Q: How does an antibody grip a patch of helices and loops where greasy side chains lie among charged ones?

A: It has to cover the nonpolar surface while finding partners for any polar groups it buries. The target here is a helix-turn-helix transcriptional regulator from Alcaligenaceae. All structures and binding effects described are computed, and none is measured.

Q: The binder is an antibody Fv, numbered sequentially along each chain.

The target sequence is: MNVTHTAAAGRAFTGRGPVDAIRPEGLYRWKEFADRIPYSRETWRQRVNAGTAPKPAQQTGACTAWRGQDLLDWLADPMGYKAPSPETA

The starting binder is: VH: EVQLVESGGGLVQPGGSLRLSCAASGFTISDDVMHWVRQAPGKGLEWVASINPRFGSTYYADSVKGRFTISADTSKNTAYLQMNSLRAEDTAVYYCARTDPPSLGFYAMDYWGQGTLVTVSS VL: DIQMTQSPSSLSASVGDRVTITCRASQSIELVLAWYQQKPGKAPKLLIYSASNLQSGVPSRFSGSRSGTDFTLTISSLQPEDFATYYCQQGFDPPLTFGEGTKVEIK

Co-folded model of the target and the binder:
């Protein structure tokens, strides 16, 4: 029963880890929501590039973050998610 | 208590049409993904179609694309499968199932109906 | 399309045996795999989602694991109520696909 990364949250880390809840108005980096995603970071990146996962709300060289509402929308239907176009969003 | 009850199965000739219903209780279908999965006699499970009423998105197996239409009426808490141009190979028990994505990972189907038999025969 | 190859197609086992069923995906599906149990004349019942998470109400003798694209359902000590057909299912990309099933019979 032990195939997740939950063991990594045991003791060692002082940085920002998984959040308790994703709030619609929040901004989250990958490590903060990855425990809800059964994908690798690379698979997530590929889906973002394909428009089948949300684009980041902030994307700078050192800071990539996603809007909580977009993550919640994706989690509700990962196969059906389509990133909003600028004209329809 | 979550329940799904299929209805509308029966005997139909090739080329005919049939509409299946899946009445849900104990949850609101607008919050979930609804599926139709069929099983030919003595065979395995085959996914047919899915709908996410929240986004209005629909998905079909290639074997039914263009012939079947999945829909939902959230005011009646009911999903439907309209089956047109039926073929002998569509003969199966048709199950309705649901996924609650936030609690189950992606497209695992935690509740299923009892199934309704569709027989396509001359 | 992602094909799910399930093995064996059938097996015979005695109460108390350890039973292992394997499912292989034709390409990466990450952890997006479910296991179902189906008894004759009944709808499938979800056992495991996301490769290894036990569904509520499922006995702890059931477990799931993954190695790359190989997924395993294990029943640690087979019980009389476990004689059934088992299916894997991927939910990574449409079309959603099931393995062909493994029938577990009493011997």
């Amino acid at each position: 029963m032990n195939v997740t990364h939950t063991a990594a949250a045991g003791r060692a880390f002082t940085g920002r880890g998984p959040v308790d809840a994703i709030r619609p108005e929040g901004l989250y980096r990958w490590k903060e929501f990855a425990d809800r995603i059964p994908y690798s970071r690379e698979t997530w990146r590929q889906r973002v590039n394909a428009g089948t996962a949300p684009k980041p709300a902030q994307q700078t060289g050192a800071c990539t973050a996603w809007r909580g509402q977009d993550l919640l929308d994706w989690l509700a239907d990962p196969m059906g998610y389509k990133a909003p176009s600028p004209e329809t969003a | 208590e979550v329940q799904l009850v299929e209805s509308g199965g029966g005997l139909v000739q090739p080329g005919g049409s049939l509409r299946l219903s899946c009445a849900a209780s104990g949850f609101t279908i607008s919050d979930d993904v609804m599926h139709w999965v069929r099983q030919a006699p003595g065979k395995g499970l085959e996914w047919v179609a899915s709908i996410n009423p929240r986004f209005g998105s629909t998905y079909y197996a290639d074997s039914v694309k263009g012939r079947f239409t999945i829909s939902a009426d959230t005011s009646k808490n009911t999903a439907y499968l309209q089956m047109n141009s039926l073929r002998a190979e569509d003969t199966a028990v048709y199950y309705c199932a649901r996924t609650d994505p936030p609690s189950l990972g992606f497209y695992a189907m935690d509740y299923w109906g009892q199934g309704t038999l569709v027989t396509v025969s001359s | 399309d992602i094909q799910m190859t399930q093995s064996p197609s059938s097996l015979s086992a005695s109460v108390g045996d350890r039973v292992t069923i394997t499912c292989r995906a034709s390409q990466s599906i990450e952890l997006v795999l479910a296991w179902y149990q189906q008894k004759p004349g009944k709808a499938p019942k979800l056992l495991i989602y996301s490769a290894s998470n036990l569904q509520s109400g499922v006995p702890s003798r059931f477990s799931g694991s993954r190695s790359g694209t190989d997924f395993t359902l294990t029943i640690s000590s087979l019980q009389p109520e476990d004689f059934a057909t088992y299916y894997c299912q991927q939910g990574f990309d449409p079309p959603l696909t099931f393995g062909e099933g493994t029938k577990v019979e009493i011997k």

Where does it sit on the target?

A: The predictions cannot place it reliably. Each candidate is compared with the parent sequence, meaning the best design so far.

Q: I need a binder at least as good as the parent sequence. Does heavy-chain R54L, in CDR-H2, clear that bar?

A: No, it is predicted to fall short. The substitution trades a positive charge for a nonpolar branch, but neither version docks convincingly, so contacts cannot explain the result.

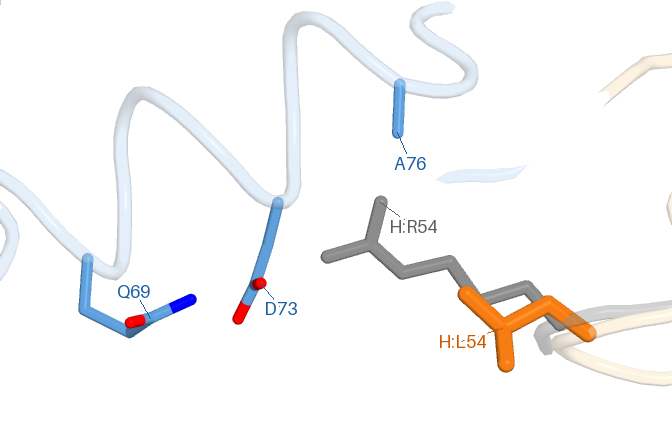
Heavy-chain R54L near target Q69, D73 and A76, with the old side chain gray, the new one orange and target residues blue. Here and below, any dashes link polar atoms that lie close in one sampled model; only those that persist from model to model count as bonds in the text.

Q: Do light-chain V32L and D93L, in CDR-L1 and CDR-L3, make the association less stable?

A: Yes, the modelled association is less stable. One enlarges a nonpolar side chain and the other removes an acid. With the binding position still uncertain, neither can be singled out.

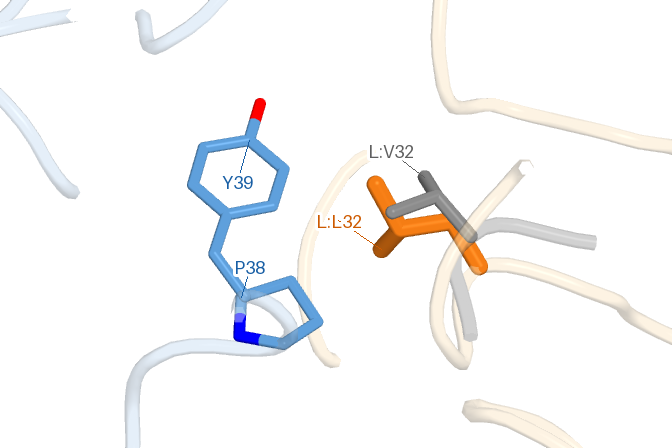
Light-chain V32L near target P38 and Y39.

Q: Evaluate heavy-chain N52H with F106L: better binder, worse or equivalent?

A: Worse, as predicted. CDR-H2 swaps an amide for an imidazole and CDR-H3 loses an aromatic ring, with no dependable interface to show which matters.

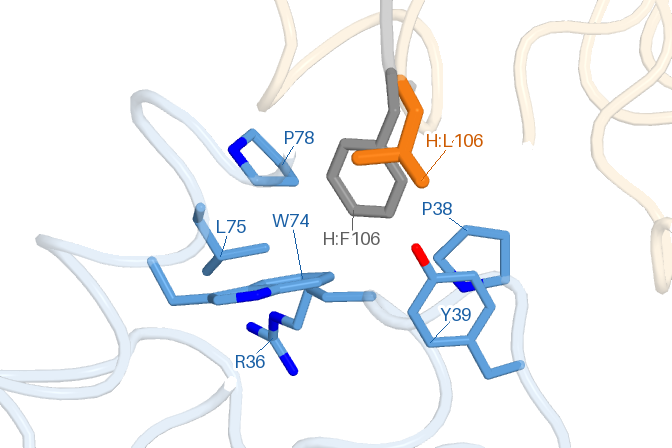
Heavy-chain F106L amid target R36, P38, Y39, W74, L75 and P78.

Q: Characterise the effect of heavy-chain S57Y with light-chain E30Q.

A: Unfavourable: computed binding suffers. A small hydroxyl side chain in CDR-H2 becomes a bulky phenol, and a CDR-L1 acid becomes neutral. The placement remains unresolved.

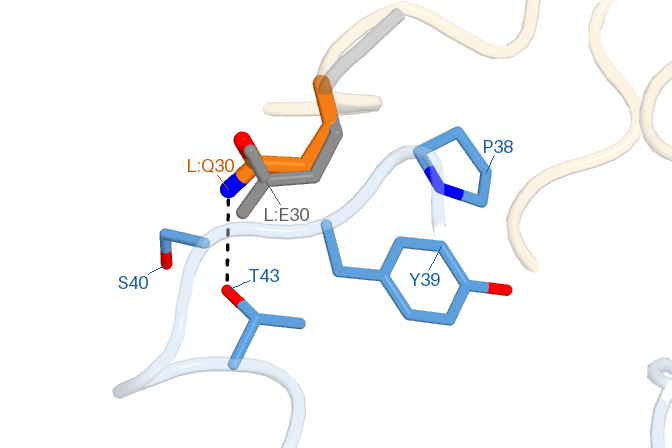
Light-chain E30Q near target P38, Y39, S40 and T43.

Q: With light-chain E30L alone, does the binder hold on as well as before?

A: No, it is expected to hold on less well. Making this position nonpolar brings no settled contacts.

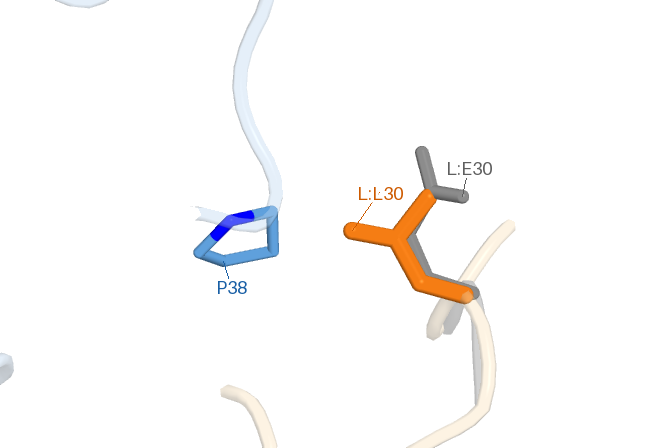
Light-chain E30L near target P38, with the old binder laid onto the new pose.

Q: Does the candidate with light-chain E30K and F92Y at least match the parent sequence?

A: No, its predicted binding is poorer. It reverses a charge in CDR-L1 and adds a hydroxyl in CDR-L3, again without a trustworthy fit. The starting design stays the parent sequence.

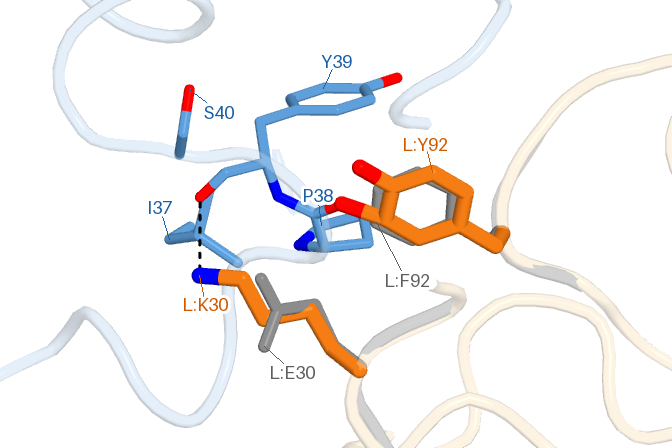
Light-chain E30K and F92Y near target I37, P38, Y39 and S40, with the old binder laid onto the new pose.

Q: Do light-chain E30D and L31M destabilise the association?

A: No, the modelled association becomes far more stable, and a well-defined complex appears. Light-chain D30 rests against target Y39 and S40, hydrogen bonding to the S40 backbone and to T43. Light-chain M31 lies against target P38, and their backbones form a hydrogen bond.

Aspartate keeps glutamate's charge on a shorter arm, which may suit these close donors, while flexible methionine may mould itself to the proline. The substitutions arrive together, so the credit cannot be divided. Both enter the parent sequence.

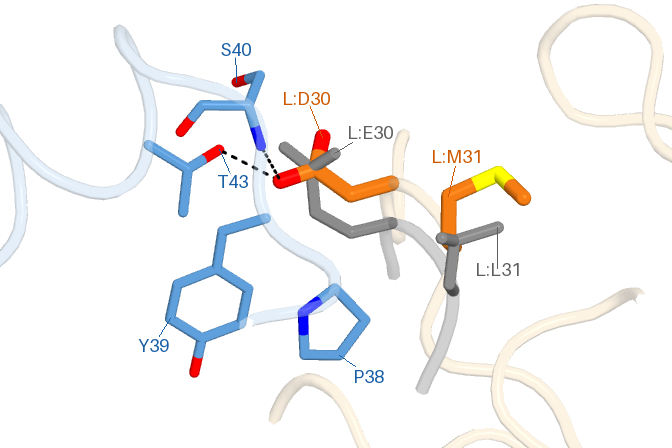
Light-chain E30D and L31M beside target P38, Y39, S40 and T43.

Q: Is heavy-chain A108T with light-chain F92Y better, worse or equivalent?

A: Worse by prediction, and the placement becomes uncertain again. In the parent sequence, light-chain F92 presses on target Y39 and T43, and its backbone hydrogen bonds to R47. An added hydroxyl may fit poorly there. Heavy-chain A108 makes no lasting target contact, but threonine could disturb CDR-H3 from within.

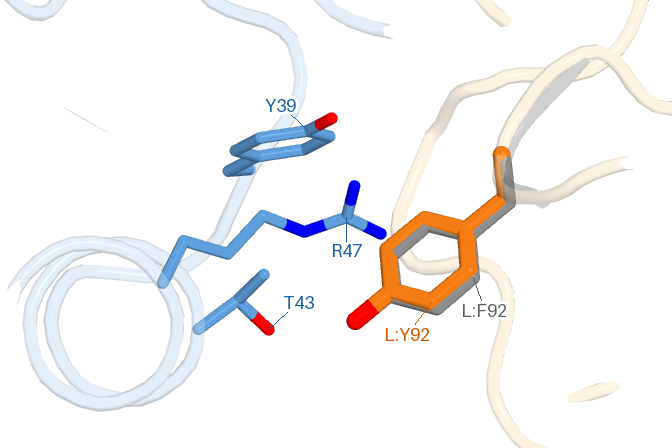
Light-chain F92Y near target Y39, T43 and R47, with the candidate laid onto the earlier design's pose.

Q: What is the effect of heavy-chain S57Q with light-chain D30H?

A: Strongly unfavourable: predicted binding suffers badly, and no clear docking survives. Heavy-chain S57 hydrogen bonds to target D77 in the parent sequence, while light-chain D30 engages S40 and T43. Both replacements are larger and may spoil these short-range bonds.

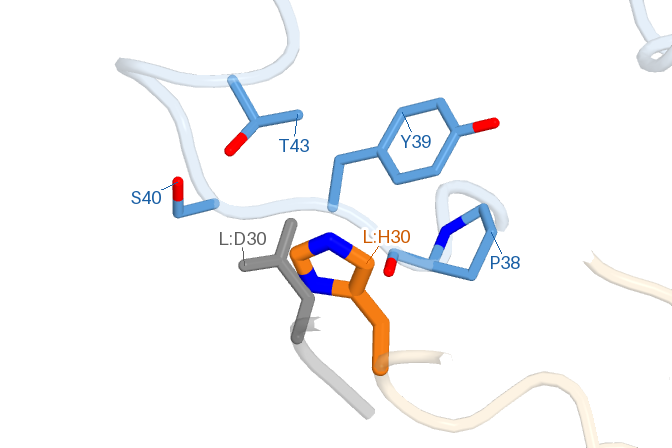
Light-chain D30H near target P38, Y39, S40 and T43.

Q: Does the binder keep its hold with heavy-chain P102R and light-chain V32L?

A: No, its computed hold is far weaker and its position unclear. Heavy-chain P102 only grazes target L75, but proline may brace CDR-H3 in a way arginine cannot. Light-chain V32 nestles against target P38 and Y39, where leucine may be too large. Either could be responsible.

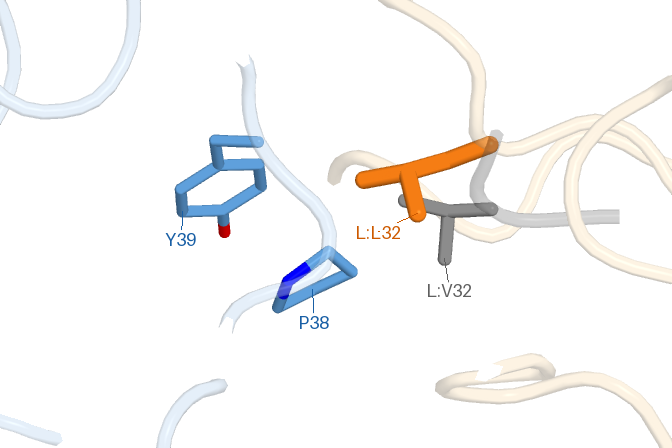
Light-chain V32L beside target P38 and Y39.

Q: Does heavy-chain Y59H with light-chain F92E meet the standard of the parent sequence?

A: No, it is predicted to fall short, though it still docks. Light-chain E92 keeps the backbone bond to target R47 and adds a salt bridge there, but gives up the ring's packing on Y39 and T43. Heavy-chain H59, in CDR-H2, still touches target M79 but loses tyrosine's bond to D77 and its contacts with G80.

Elsewhere, heavy-chain P101 reaches target P78 and light-chain D30 gains a bond to S40, while heavy-chain F106 leaves L75. The gains apparently do not repay the losses.

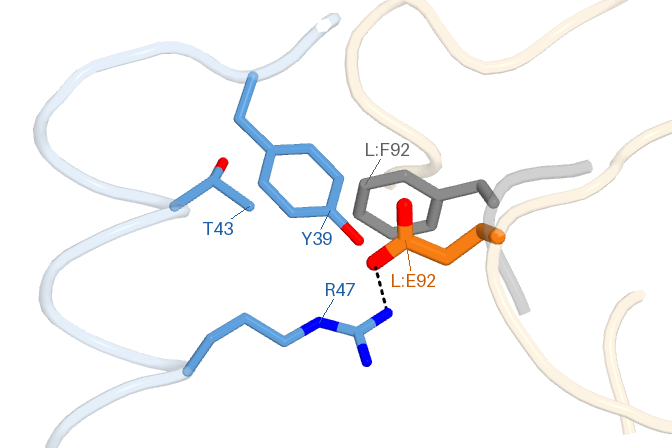
Light-chain F92E near target Y39, T43 and R47.

Q: Do heavy-chain G105F and Y107L, both in CDR-H3, make the association less stable?

A: No, it becomes much more stable in the predictions. Heavy-chain L107 keeps tyrosine's packing on target M79 while dropping its hydrogen bonds to D77 and the M79 backbone. Position 105 has no persistent target contact before or after.

The gains appear at other heavy-chain positions: N52 bonds to target D77, and S103 settles against L75 with a hydrogen bond between backbones. The pair may reshape the loop, though neither is tested alone. Both are carried forward.

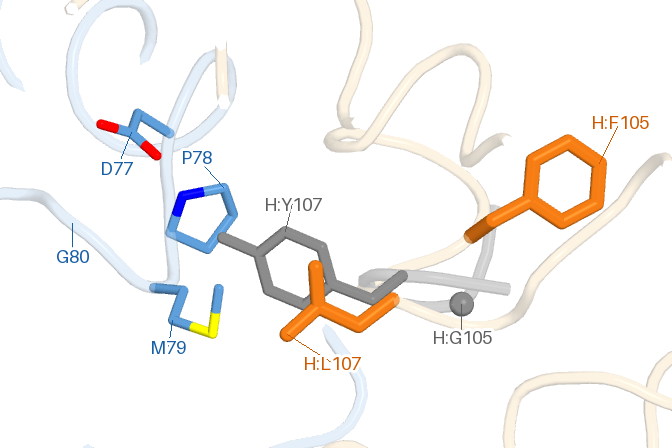
Heavy-chain Y107L and G105F near target D77, P78, M79 and G80.

Q: How does heavy-chain S103F with F106Y compare: better, worse or equivalent?

A: Far worse as a predicted binder, with no reliable placement. In the parent sequence, heavy-chain F106 sits among target I37, P38, W74, L75 and P78, a nonpolar setting where a hydroxyl could lack a partner. A bulky ring at heavy-chain 103 might also break the close backbone pairing with L75.

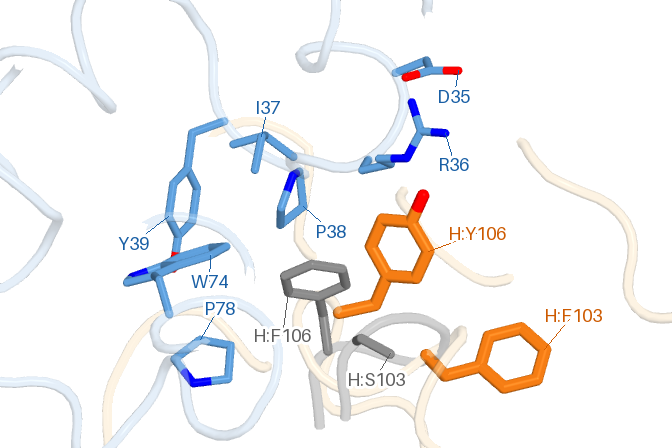
Heavy-chain F106Y and S103F near target R36, I37, P38, Y39, W74 and P78.

Q: Characterise heavy-chain P101L with light-chain P94L.

A: Unfavourable: modelled binding declines. Heavy-chain L101 touches target P78, where proline has no regular contact, and light-chain L94 meets M79 just as proline does. However, heavy-chain N52 loses its packing on target D77, S57 its bond to D77, and P102 its packing on A76. The prolines may help hold the loops in register.

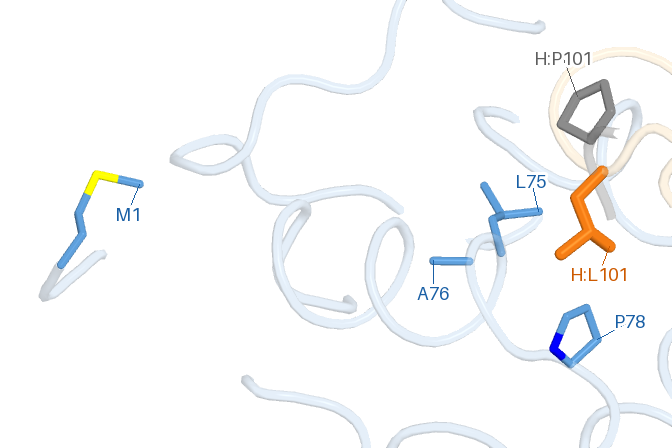
Heavy-chain P101L near target L75, A76 and P78.

Q: With heavy-chain Y59F, does the binder hold on as well as before?

A: Yes, and it is expected to hold on better. Removing the hydroxyl costs a hydrogen bond to the target G80 backbone, but the ring now lies against G80 as well as M79. That suggests nonpolar packing is worth more here than the bond, consistent with the earlier histidine candidate. This substitution is kept.

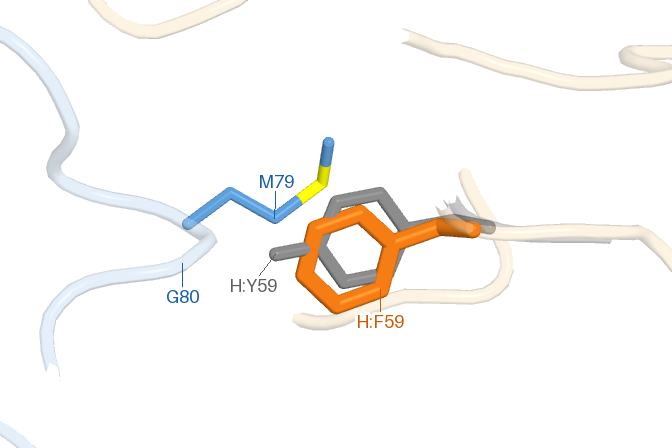
Heavy-chain Y59F beside target M79 and G80.

Q: Which design is best overall?

A: The one with light-chain E30D and L31M and heavy-chain Y59F, G105F and Y107L. Its predicted binding is far better than the start's, with a confidently modelled interface.

Its sequence is: VH: EVQLVESGGGLVQPGGSLRLSCAASGFTISDDVMHWVRQAPGKGLEWVASINPRFGSTFYADSVKGRFTISADTSKNTAYLQMNSLRAEDTAVYYCARTDPPSLFFLAMDYWGQGTLVTVSS VL: DIQMTQSPSSLSASVGDRVTITCRASQSIDMVLAWYQQKPGKAPKLLIYSASNLQSGVPSRFSGSRSGTDFTLTISSLQPEDFATYYCQQGFDPPLTFGEGTKVEIK

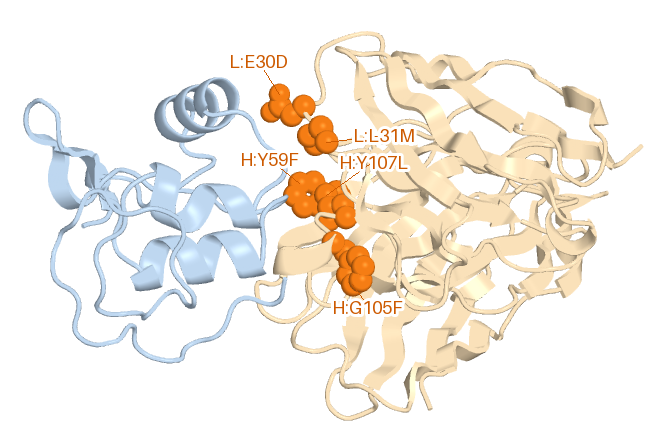
The whole final complex, with the target pale blue, the binder pale orange and side chains that differ from the start as orange spheres.

Q: What does this target want from a binder?

A: The predictions favor nonpolar packing bordered by short polar side chains. Heavy-chain F106 fills the patch around target I37, P38, W74, L75 and P78. Heavy-chain F59 and L107 and light-chain P94 cover M79, while heavy-chain F55 and P102 lie against A76. Light-chain M31, V32 and F92 cover P38 and Y39.

For polar partners, they favor a short acid at light-chain 30 for target S40 and T43, and light-chain D93 for a salt bridge to R47. Small hydrogen-bonding side chains at heavy-chain 52 and 57 serve D77, and heavy-chain S103 pairs with the L75 backbone.

They disfavor enlarging the small contact residues, making the contacting phenylalanines more polar, and replacing the loop prolines. Most of those warnings come from paired substitutions, so they are less certain for any single position.